Biochemist: A lone histidine sits among the loops of this site on precorrin-6x reductase from Gammaproteobacteria, the target of a 67-residue minibinder.

The target sequence is: MSILVLGGTADGRHLSQQLYHQGINVIYSVAGLVRIPDLDCEVISGGFSQRGGLVHFIQQRHITAIIDVTHPYAQTMSNTAVDAAKACHIPCWRFHRLPWEPQTTDQWQECQTFAEAIPLLQTKHSVFLSAGQLSQEQINQLLLNIRKTQQQRQWLRTAVKPNVKLPKTMQWIKAIGPFSYDNELQLLKQYRVDIIVSKNSGGEATIAKLQAARALSIPVIMLQRPELKHADKTFHSLTECEKQLIATFKPQ

The starting binder is: SDDEEELRERAEELAKEFAKRNGSDLPESQEQLLETFLTAIPEQGEEVVLEQLYEDFGSDGGWDKFR

The predicted pose of the binder on its target:
Amino acid sequence: MSILVLGGTADGRHLSQQLYHQGINVIYSVAGLVRIPDLDCEVISGGFSQRGGLVHFIQQRHITAIIDVTHPYAQTMSNTAVDAAKACHIPCWRFHRLPWEPQTTDQWQECQTFAEAIPLLQTKHSVFLSAGQLSQEQINQLLLNIRKTQQQRQWLRTAVKPNVKLPKTMQWIKAIGPFSYDNELQLLKQYRVDIIVSKNSGGEATIAKLQAARALSIPVIMLQRPELKHADKTFHSLTECEKQLIATFKPQ
Amino acid sequence: SDDEEELRERAEELAKEFAKRNGSDLPESQEQLLETFLTAIPEQGEEVVLEQLYEDFGSDGGWDKFR
């Protein structure tokens, strides 16, 4: 009888090691595209579809609980976990790291979608797009909403090359975190950025742009996280999550 | 180097397995994701790269397809 920890994050790896050292049978799941992490508990990699689906895996391995420690934006995996746990009559618990919160001098405006952000960009001159990949339709809609007399530049930062046609006004910036405060400050100054579009990931690797925006009094459009199906318990403290898991699943 | 060649071989194995399971070649965006792993992981670590890839794709991009 084992618990299944859905990870691929530093938090998931840490949690799995701690639970294992407390005598809990743990299976840690990662994408593992390049390397399987070196943990003391059992580690599996790859998709559950190659294992007959998550429900089948739960039954075959006698999983007694799912602990979702995936990224806040991993909506499909998190929802699949809730559904599979329900179908198998086992609990699904989640560690969900907190979103960033604005400070007093921040100039944030929250939007649910990129489409809601587009009208707010209409009069801006230099837009830093730091909210992930854009579809061709999203780019087309952005361009249609710029005033004809406005010369706007857009700086699209993604780790992976966009799989769409970029207009001449938009430049791709290939970059991967973690991003330093000094580098973000320099980027915002160099391009004379006057607005940022950002996801609210809540992670330390990507927060520096918001710190730099605060220092430069640059407004930020903050895109909200996807909604997730409710887990049976949700924690925002890894320490509290660990404590409750040990109290519940540690063998007597 | 030996580490880079090992990472490339692993990435190619994953691409072949993905293609077999889905009955097609690896989608272009996932090929570029694998290329990103080859260039970034040695310096920045897999967990940092995975964090950034969720920033890129999130719920929209199908990174979850590797799960």

Structural biologist: All the structures and binding effects here come from computation rather than measurement.

Biochemist: What do the binder mutations p.Gln32Ser and p.Asp56Glu do together?

Structural biologist: Predicted binding is greatly improved, and this variant becomes the working design. In helix 2, Gln32 only rests against target Lys161, whereas Ser32 also hydrogen-bonds to its backbone and touches target Val160. In helix 3, Glu56 keeps the aspartate's hydrogen bonds to target Gln133, Ala159 and Val160 and adds contact with Gly132. Its extra methylene may help it fit between these loops, but the whole pose shifts, and neither mutation can take sole credit.

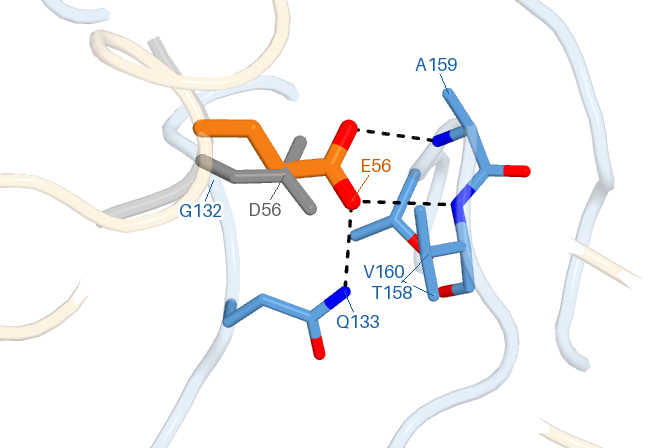
The p.Asp56Glu site, with the old side chain gray, the new one orange, and target Gly132, Gln133, Thr158, Ala159 and Val160 blue. In every panel, a dashed line is a polar contact in that particular model; the description keeps to bonds found in a majority of the models.

Biochemist: What about p.Asp25Thr, in the loop after helix 1?

Structural biologist: It is predicted to strengthen binding and is carried forward. Asp25 has no steady partner, while Thr25 hydrogen-bonds to target Asn163 through both backbone and side chain. Binder Leu26 and Ser29 gain bonds to that asparagine too. An amide can both donate and accept hydrogen bonds, so the threonine plausibly helps arrange the loop around it.

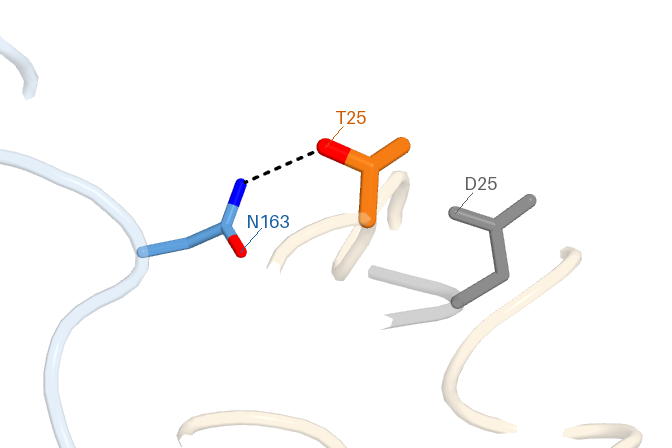
The p.Asp25Thr mutation beside target Asn163.

Biochemist: And p.Arg10Ala, p.Glu56Asn and p.Phe66Trp?

Structural biologist: Predicted affinity is far lower, so the working design stays. No reliable pose emerges, leaving only the old contacts to reason from: Arg10 in helix 1 bonds to the backbone of target Leu33, Phe66 in the tail lies on target Gly46 and Gly47, and Glu56 bonds to the backbone of target Ala159 and Val160. A shorter, neutral asparagine may serve those last bonds poorly, though any of the three mutations could be responsible.

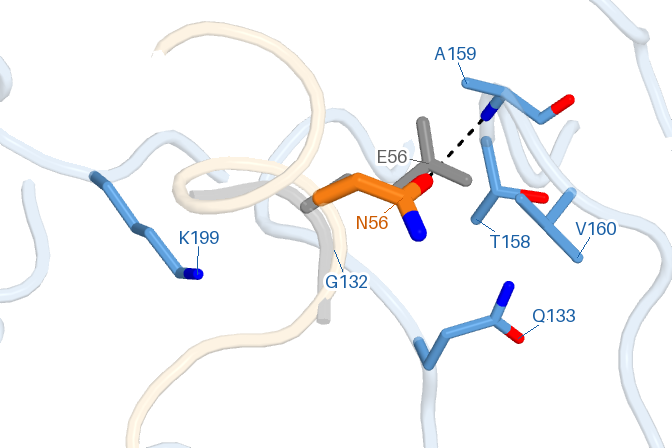
The p.Glu56Asn mutation with target Gly132, Gln133, Thr158, Ala159, Val160 and Lys199.

Biochemist: How does p.Arg10Glu with p.Ser29Phe fare?

Structural biologist: This variant is expected to be a weaker binder and is set aside. Glu10 replaces a like-charge encounter with target Arg35 by a salt bridge, which looks favorable. However, binder Ser29 in helix 2 bonds to the target backbone from Lys161 to Asn163, and Phe29 merely lies against Val160 and Asn163. The binder's neighboring loop also loses backbone bonds to Asn163. Those losses may outweigh the new charge pair.

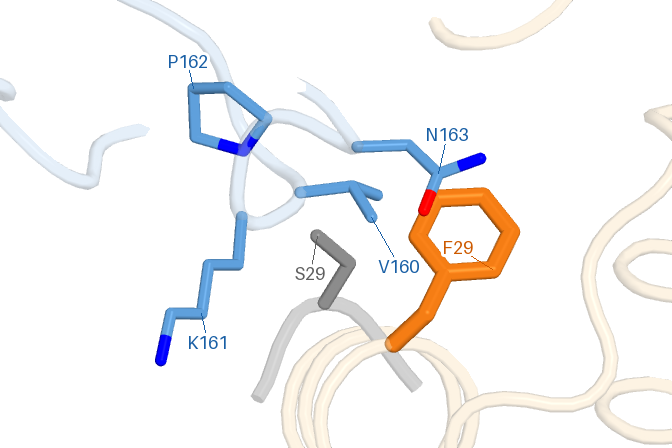
The p.Ser29Phe mutation alongside target Val160, Lys161, Pro162 and Asn163.

Biochemist: What happens with p.Glu17Asp and p.Glu55Lys?

Structural biologist: Predicted binding is sharply reduced, and neither is kept. The variant cannot be placed with confidence. In the working design, Glu17 in helix 1 touches target Leu33, while Glu55 in helix 3 forms a salt bridge with target Arg97, bonds to Ser201 and sits against His71 and Tyr73. Lysine would put a positive charge near that arginine, a likely problem, although shortening residue 17 may contribute.

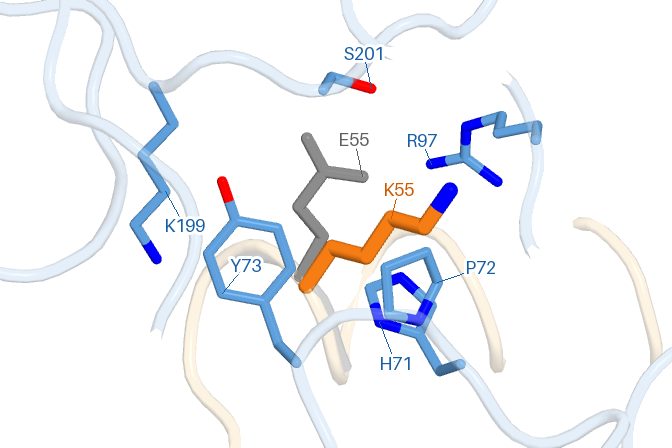
The p.Glu55Lys variant laid onto the earlier design's pose, near target His71, Tyr73, Arg97, Lys199 and Ser201.

Biochemist: What of p.Ser24Ile, p.Gln52Ala and p.Phe66Tyr?

Structural biologist: Predicted affinity is higher, and all three enter the working design. Tyr66 still lies on target Gly46 and Gly47, and its backbone now pairs with that of target Phe48 and Ser49. Ala52 in helix 3 keeps contact with target Ile176 but gives up the glutamine's bond to Gly177. Loop residue 24 only grazes target Asn163 either way. Binder Asp60 also gains a bond to target Thr76, so a better seated tail is one possible explanation.

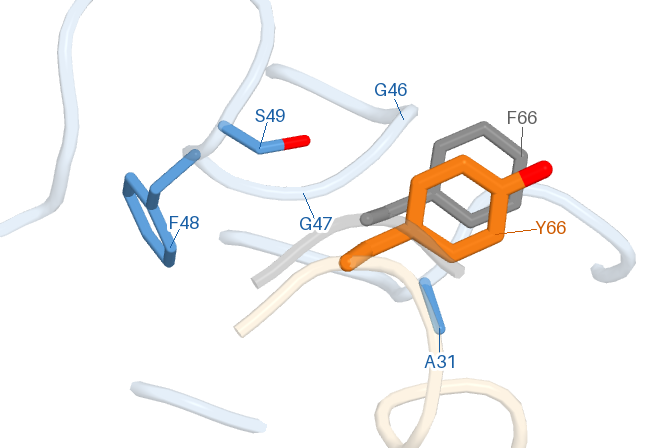
The p.Phe66Tyr mutation with target Ala31, Gly46, Gly47, Phe48 and Ser49.

Biochemist: And p.Leu14Arg alone, in helix 1?

Structural biologist: The variant is predicted to bind far worse, so leucine stays. Leu14 hardly reaches target Leu33, whereas Arg14 presses against it and bonds to the backbone of target Gly32. Yet the pose moves, with binder Arg10 leaving target Arg35 and binder Glu17 leaving Leu33. The long, charged side chain seems to gain its contacts at the expense of the helix's placement.

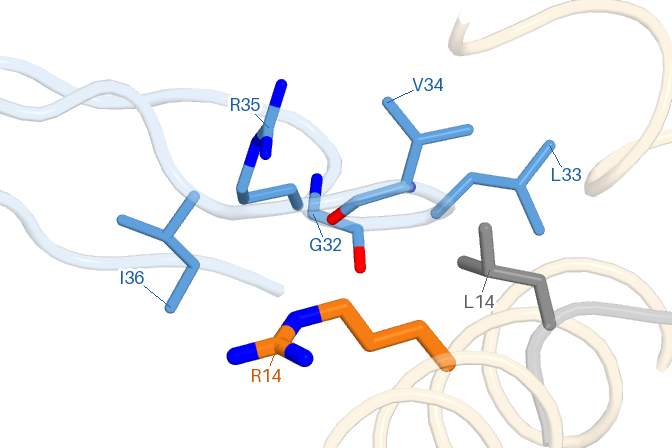
The p.Leu14Arg mutation beside target Gly32, Leu33, Val34, Arg35 and Ile36.

Biochemist: How about p.Ser29Trp, p.Gln44Val and p.Glu46Trp?

Structural biologist: Together they are predicted to weaken binding greatly and are dropped. Each trades hydrogen bonding to the target backbone for packing. Trp29 loses the serine's bonds to target Lys161 and Pro162. Val44 in helix 2 touches target Pro178 instead of bonding to Gly177, and Trp46 in helix 3 touches target Pro37 instead of bonding to Arg35. Nonpolar contact may be a poor substitute at these exposed backbone groups.

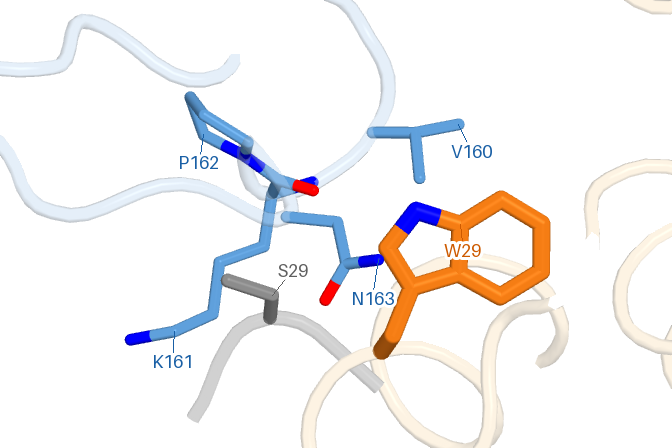
The p.Ser29Trp mutation with target Val160, Lys161, Pro162 and Asn163.

Biochemist: What follows from p.Leu14Phe, p.Ser32Trp and p.Asp60Leu?

Structural biologist: A much weaker binder is expected, and the working design stands. Phe14 spreads over target Gly32 to Val34, while binder Arg10 and Glu17 again lose contacts. Trp32 lies against target Lys161, Trp172 and Lys174 without the serine's hydrogen bonds. In the tail, Asp60 bonds to the target backbone from Gln75 to Met77, which leucine's side chain cannot do, and Leu60 touches target Gln133 instead. The individual costs cannot be separated.

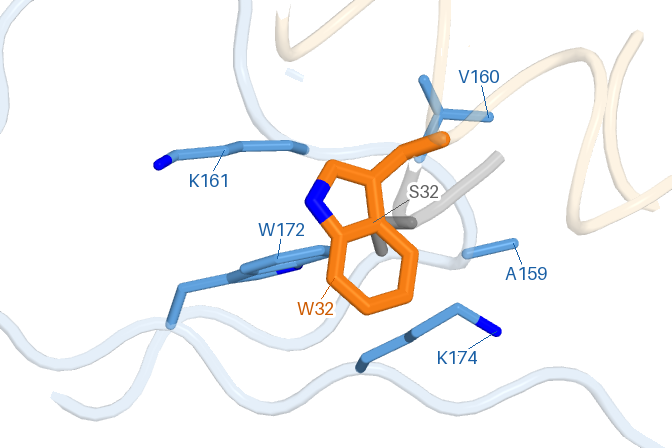
The p.Ser32Trp mutation among target Ala159, Val160, Lys161, Trp172 and Lys174.

Biochemist: And p.Glu35Met with p.Glu55Ala?

Structural biologist: Predicted affinity is much lower, with no trustworthy pose, so both glutamates stay. Glu35 in helix 2 pairs with target Lys174 and Glu55 with target Arg97, and neither replacement can form a salt bridge. Both variants that remove Glu55 fare badly, which suggests it matters, though neither changes it alone.

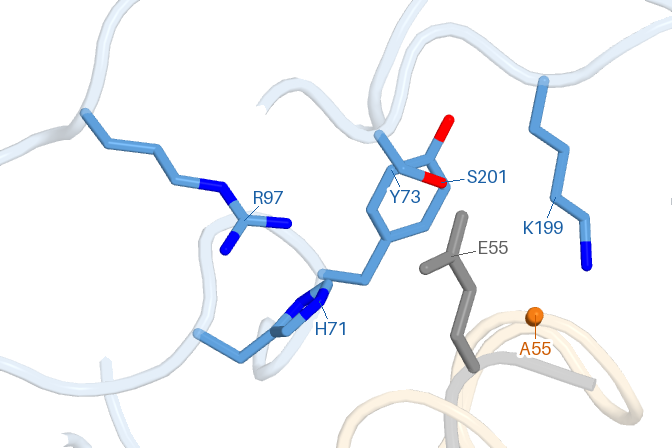
The p.Glu55Ala mutation with target His71, Tyr73, Arg97, Lys199 and Ser201.

Biochemist: What do p.Leu26Ala, p.Glu51Gly and p.Arg67Val do?

Structural biologist: Predicted binding is essentially unchanged, and they are not adopted. In the loop, Ala26 keeps the backbone bond to target Asn163 but loses the leucine's packing. Gly51 in helix 3 gives up a salt bridge with target Arg97 and makes a backbone bond to His71. Terminal Val67 retains contact with target Thr76 and Thr80, adding Met77 and a backbone bond to Ser49. Gains and losses may cancel.

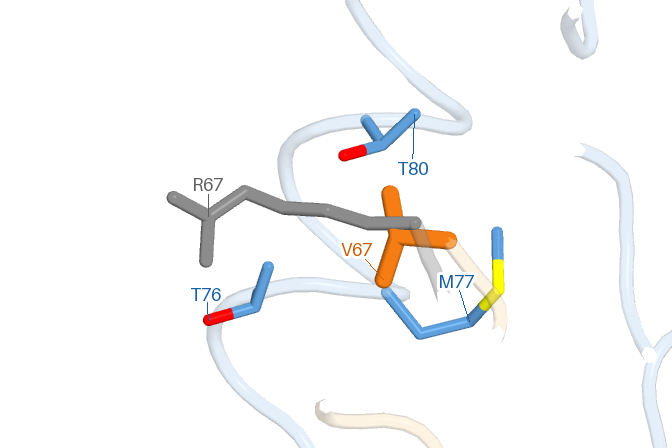
The p.Arg67Val mutation near target Thr76, Met77 and Thr80.

Biochemist: What does p.Ser29Trp do by itself?

Structural biologist: It is predicted to bind worse, so serine remains. Trp29 lies along target Lys161 to Asn163 and bonds to the backbone of Pro162, but the bond to Lys161 goes. Binder Gly23 and Thr25 also lose their bonds to target Asn163. As with phenylalanine, bulk here appears to disturb the adjoining loop.

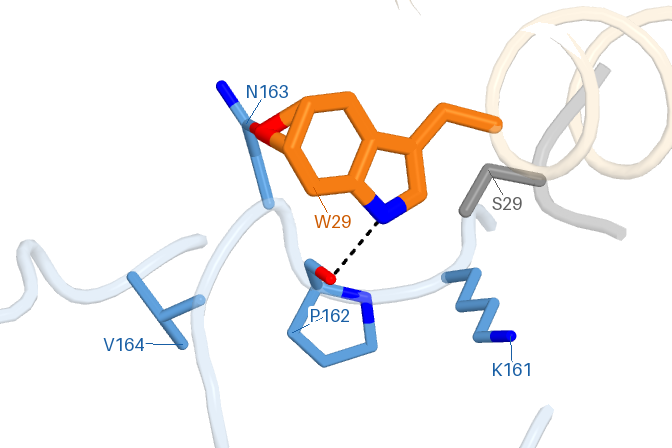
The p.Ser29Trp mutation alongside target Lys161, Pro162, Asn163 and Val164.

Biochemist: And p.Asp60Glu?

Structural biologist: Predicted affinity is about the same, and aspartate is retained. Glu60 exchanges the bonds to the target backbone at Gln75 to Met77 for one to Thr76, while binder Tyr54 gains a bond to the backbone of target Leu33. The aspartate's exact geometry therefore seems dispensable.

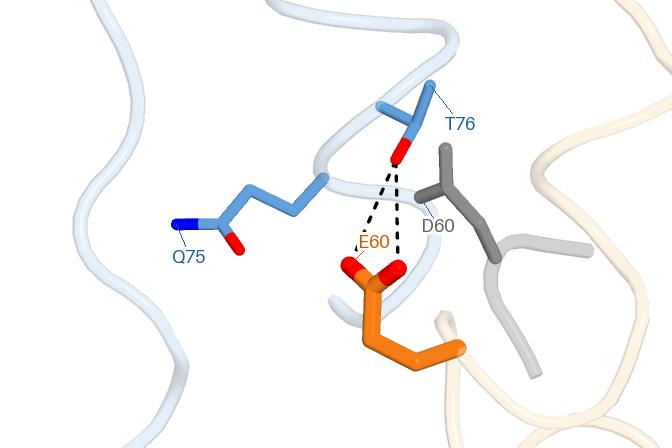
The p.Asp60Glu mutation near target Gln75 and Thr76, with the old binder laid onto the new pose.

Biochemist: How do p.Glu35Asp and p.Gly58Asp compare?

Structural biologist: They leave predicted binding roughly level and are not carried forward. Asp35 preserves the salt bridge with target Lys174, and Asp58, just after helix 3, forms one with target Lys199, which the glycine only brushes. Binder Ser32 loses its bonds to Lys174, perhaps offsetting the gain.

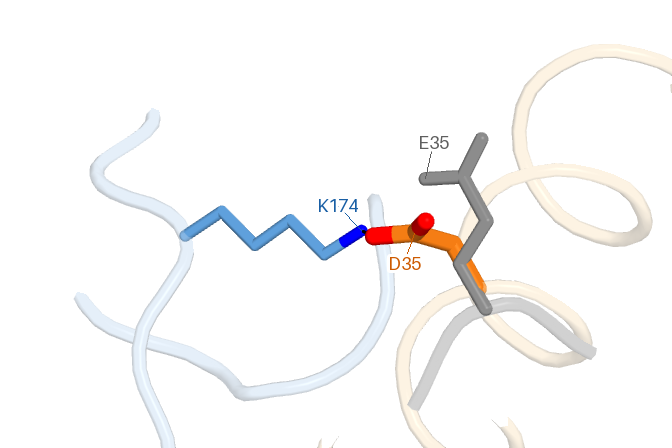
The p.Glu35Asp mutation beside target Lys174.

Biochemist: What about p.Trp63Phe, in the tail?

Structural biologist: There is little change in predicted affinity, and tryptophan stays. Trp63 nestles against target Ser29, Val30, Ala31, Phe48, Thr70 and Met77, while the smaller ring keeps only Ala31. The contacts do not explain why that loss costs so little.

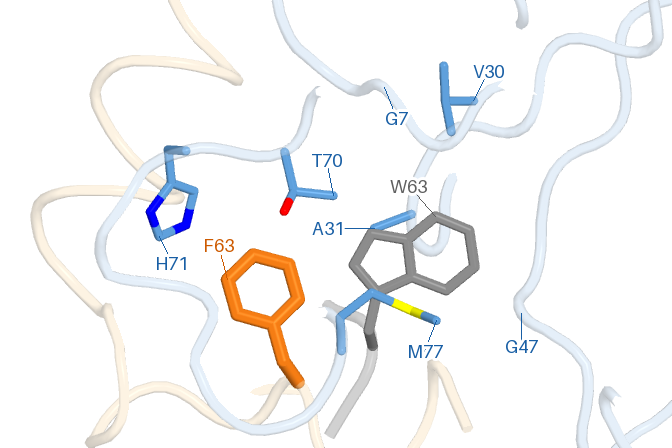
The p.Trp63Phe mutation among target Gly7, Val30, Ala31, Gly47, Thr70, His71 and Met77.

Biochemist: And p.Arg21Asn, in helix 1?

Structural biologist: It is expected to bind about as well, so the working design is unaltered. Arg21 leans on target Leu33, whereas the shorter asparagine only skims Gly32 and Leu33. That contact seems to contribute little.

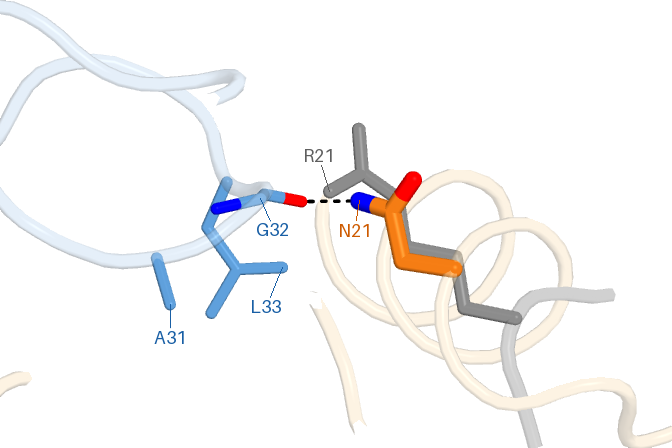
The p.Arg21Asn mutation near target Ala31, Gly32 and Leu33.

Biochemist: Which design ranks highest overall?

Structural biologist: The one combining p.Ser24Ile, p.Asp25Thr, p.Gln32Ser, p.Gln52Ala, p.Asp56Glu and p.Phe66Tyr. It is predicted to bind far better than the start, with a confidently modelled interface.

Its sequence is: SDDEEELRERAEELAKEFAKRNGITLPESQESLLETFLTAIPEQGEEVVLEALYEEFGSDGGWDKYR

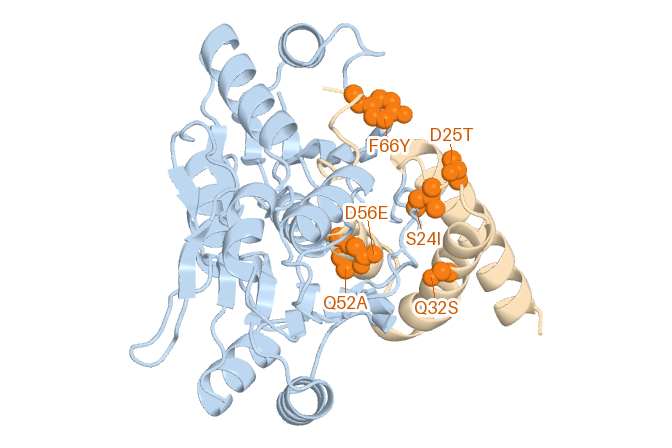
The whole final complex, with the target pale blue, the binder pale orange and the side chains that differ from the start as orange spheres.

Biochemist: So what does this target want from a binder?

Structural biologist: The predictions favor small hydroxyl side chains along the target's Lys161 to Asn163 loop: binder Thr25 and Ser29, each supported by a single mutation, and probably Ser32. They also favor acidic residues in helix 3, with Glu55 facing target Arg97 and His71, and Glu56 reaching target Gln133, Ala159 and Val160, although that evidence comes from combined mutations. The binder's tail contributes Tyr66 against the target's glycine pair, and tolerates either acid at 60 and either tryptophan or phenylalanine at 63.

They argue against aromatic bulk at binder position 29 and arginine in place of Leu14. Less directly, they disfavor large rings at 14 and 32, removing the charge at 55 or 56, and trading hydrogen bonds to the target's backbone for nonpolar contact.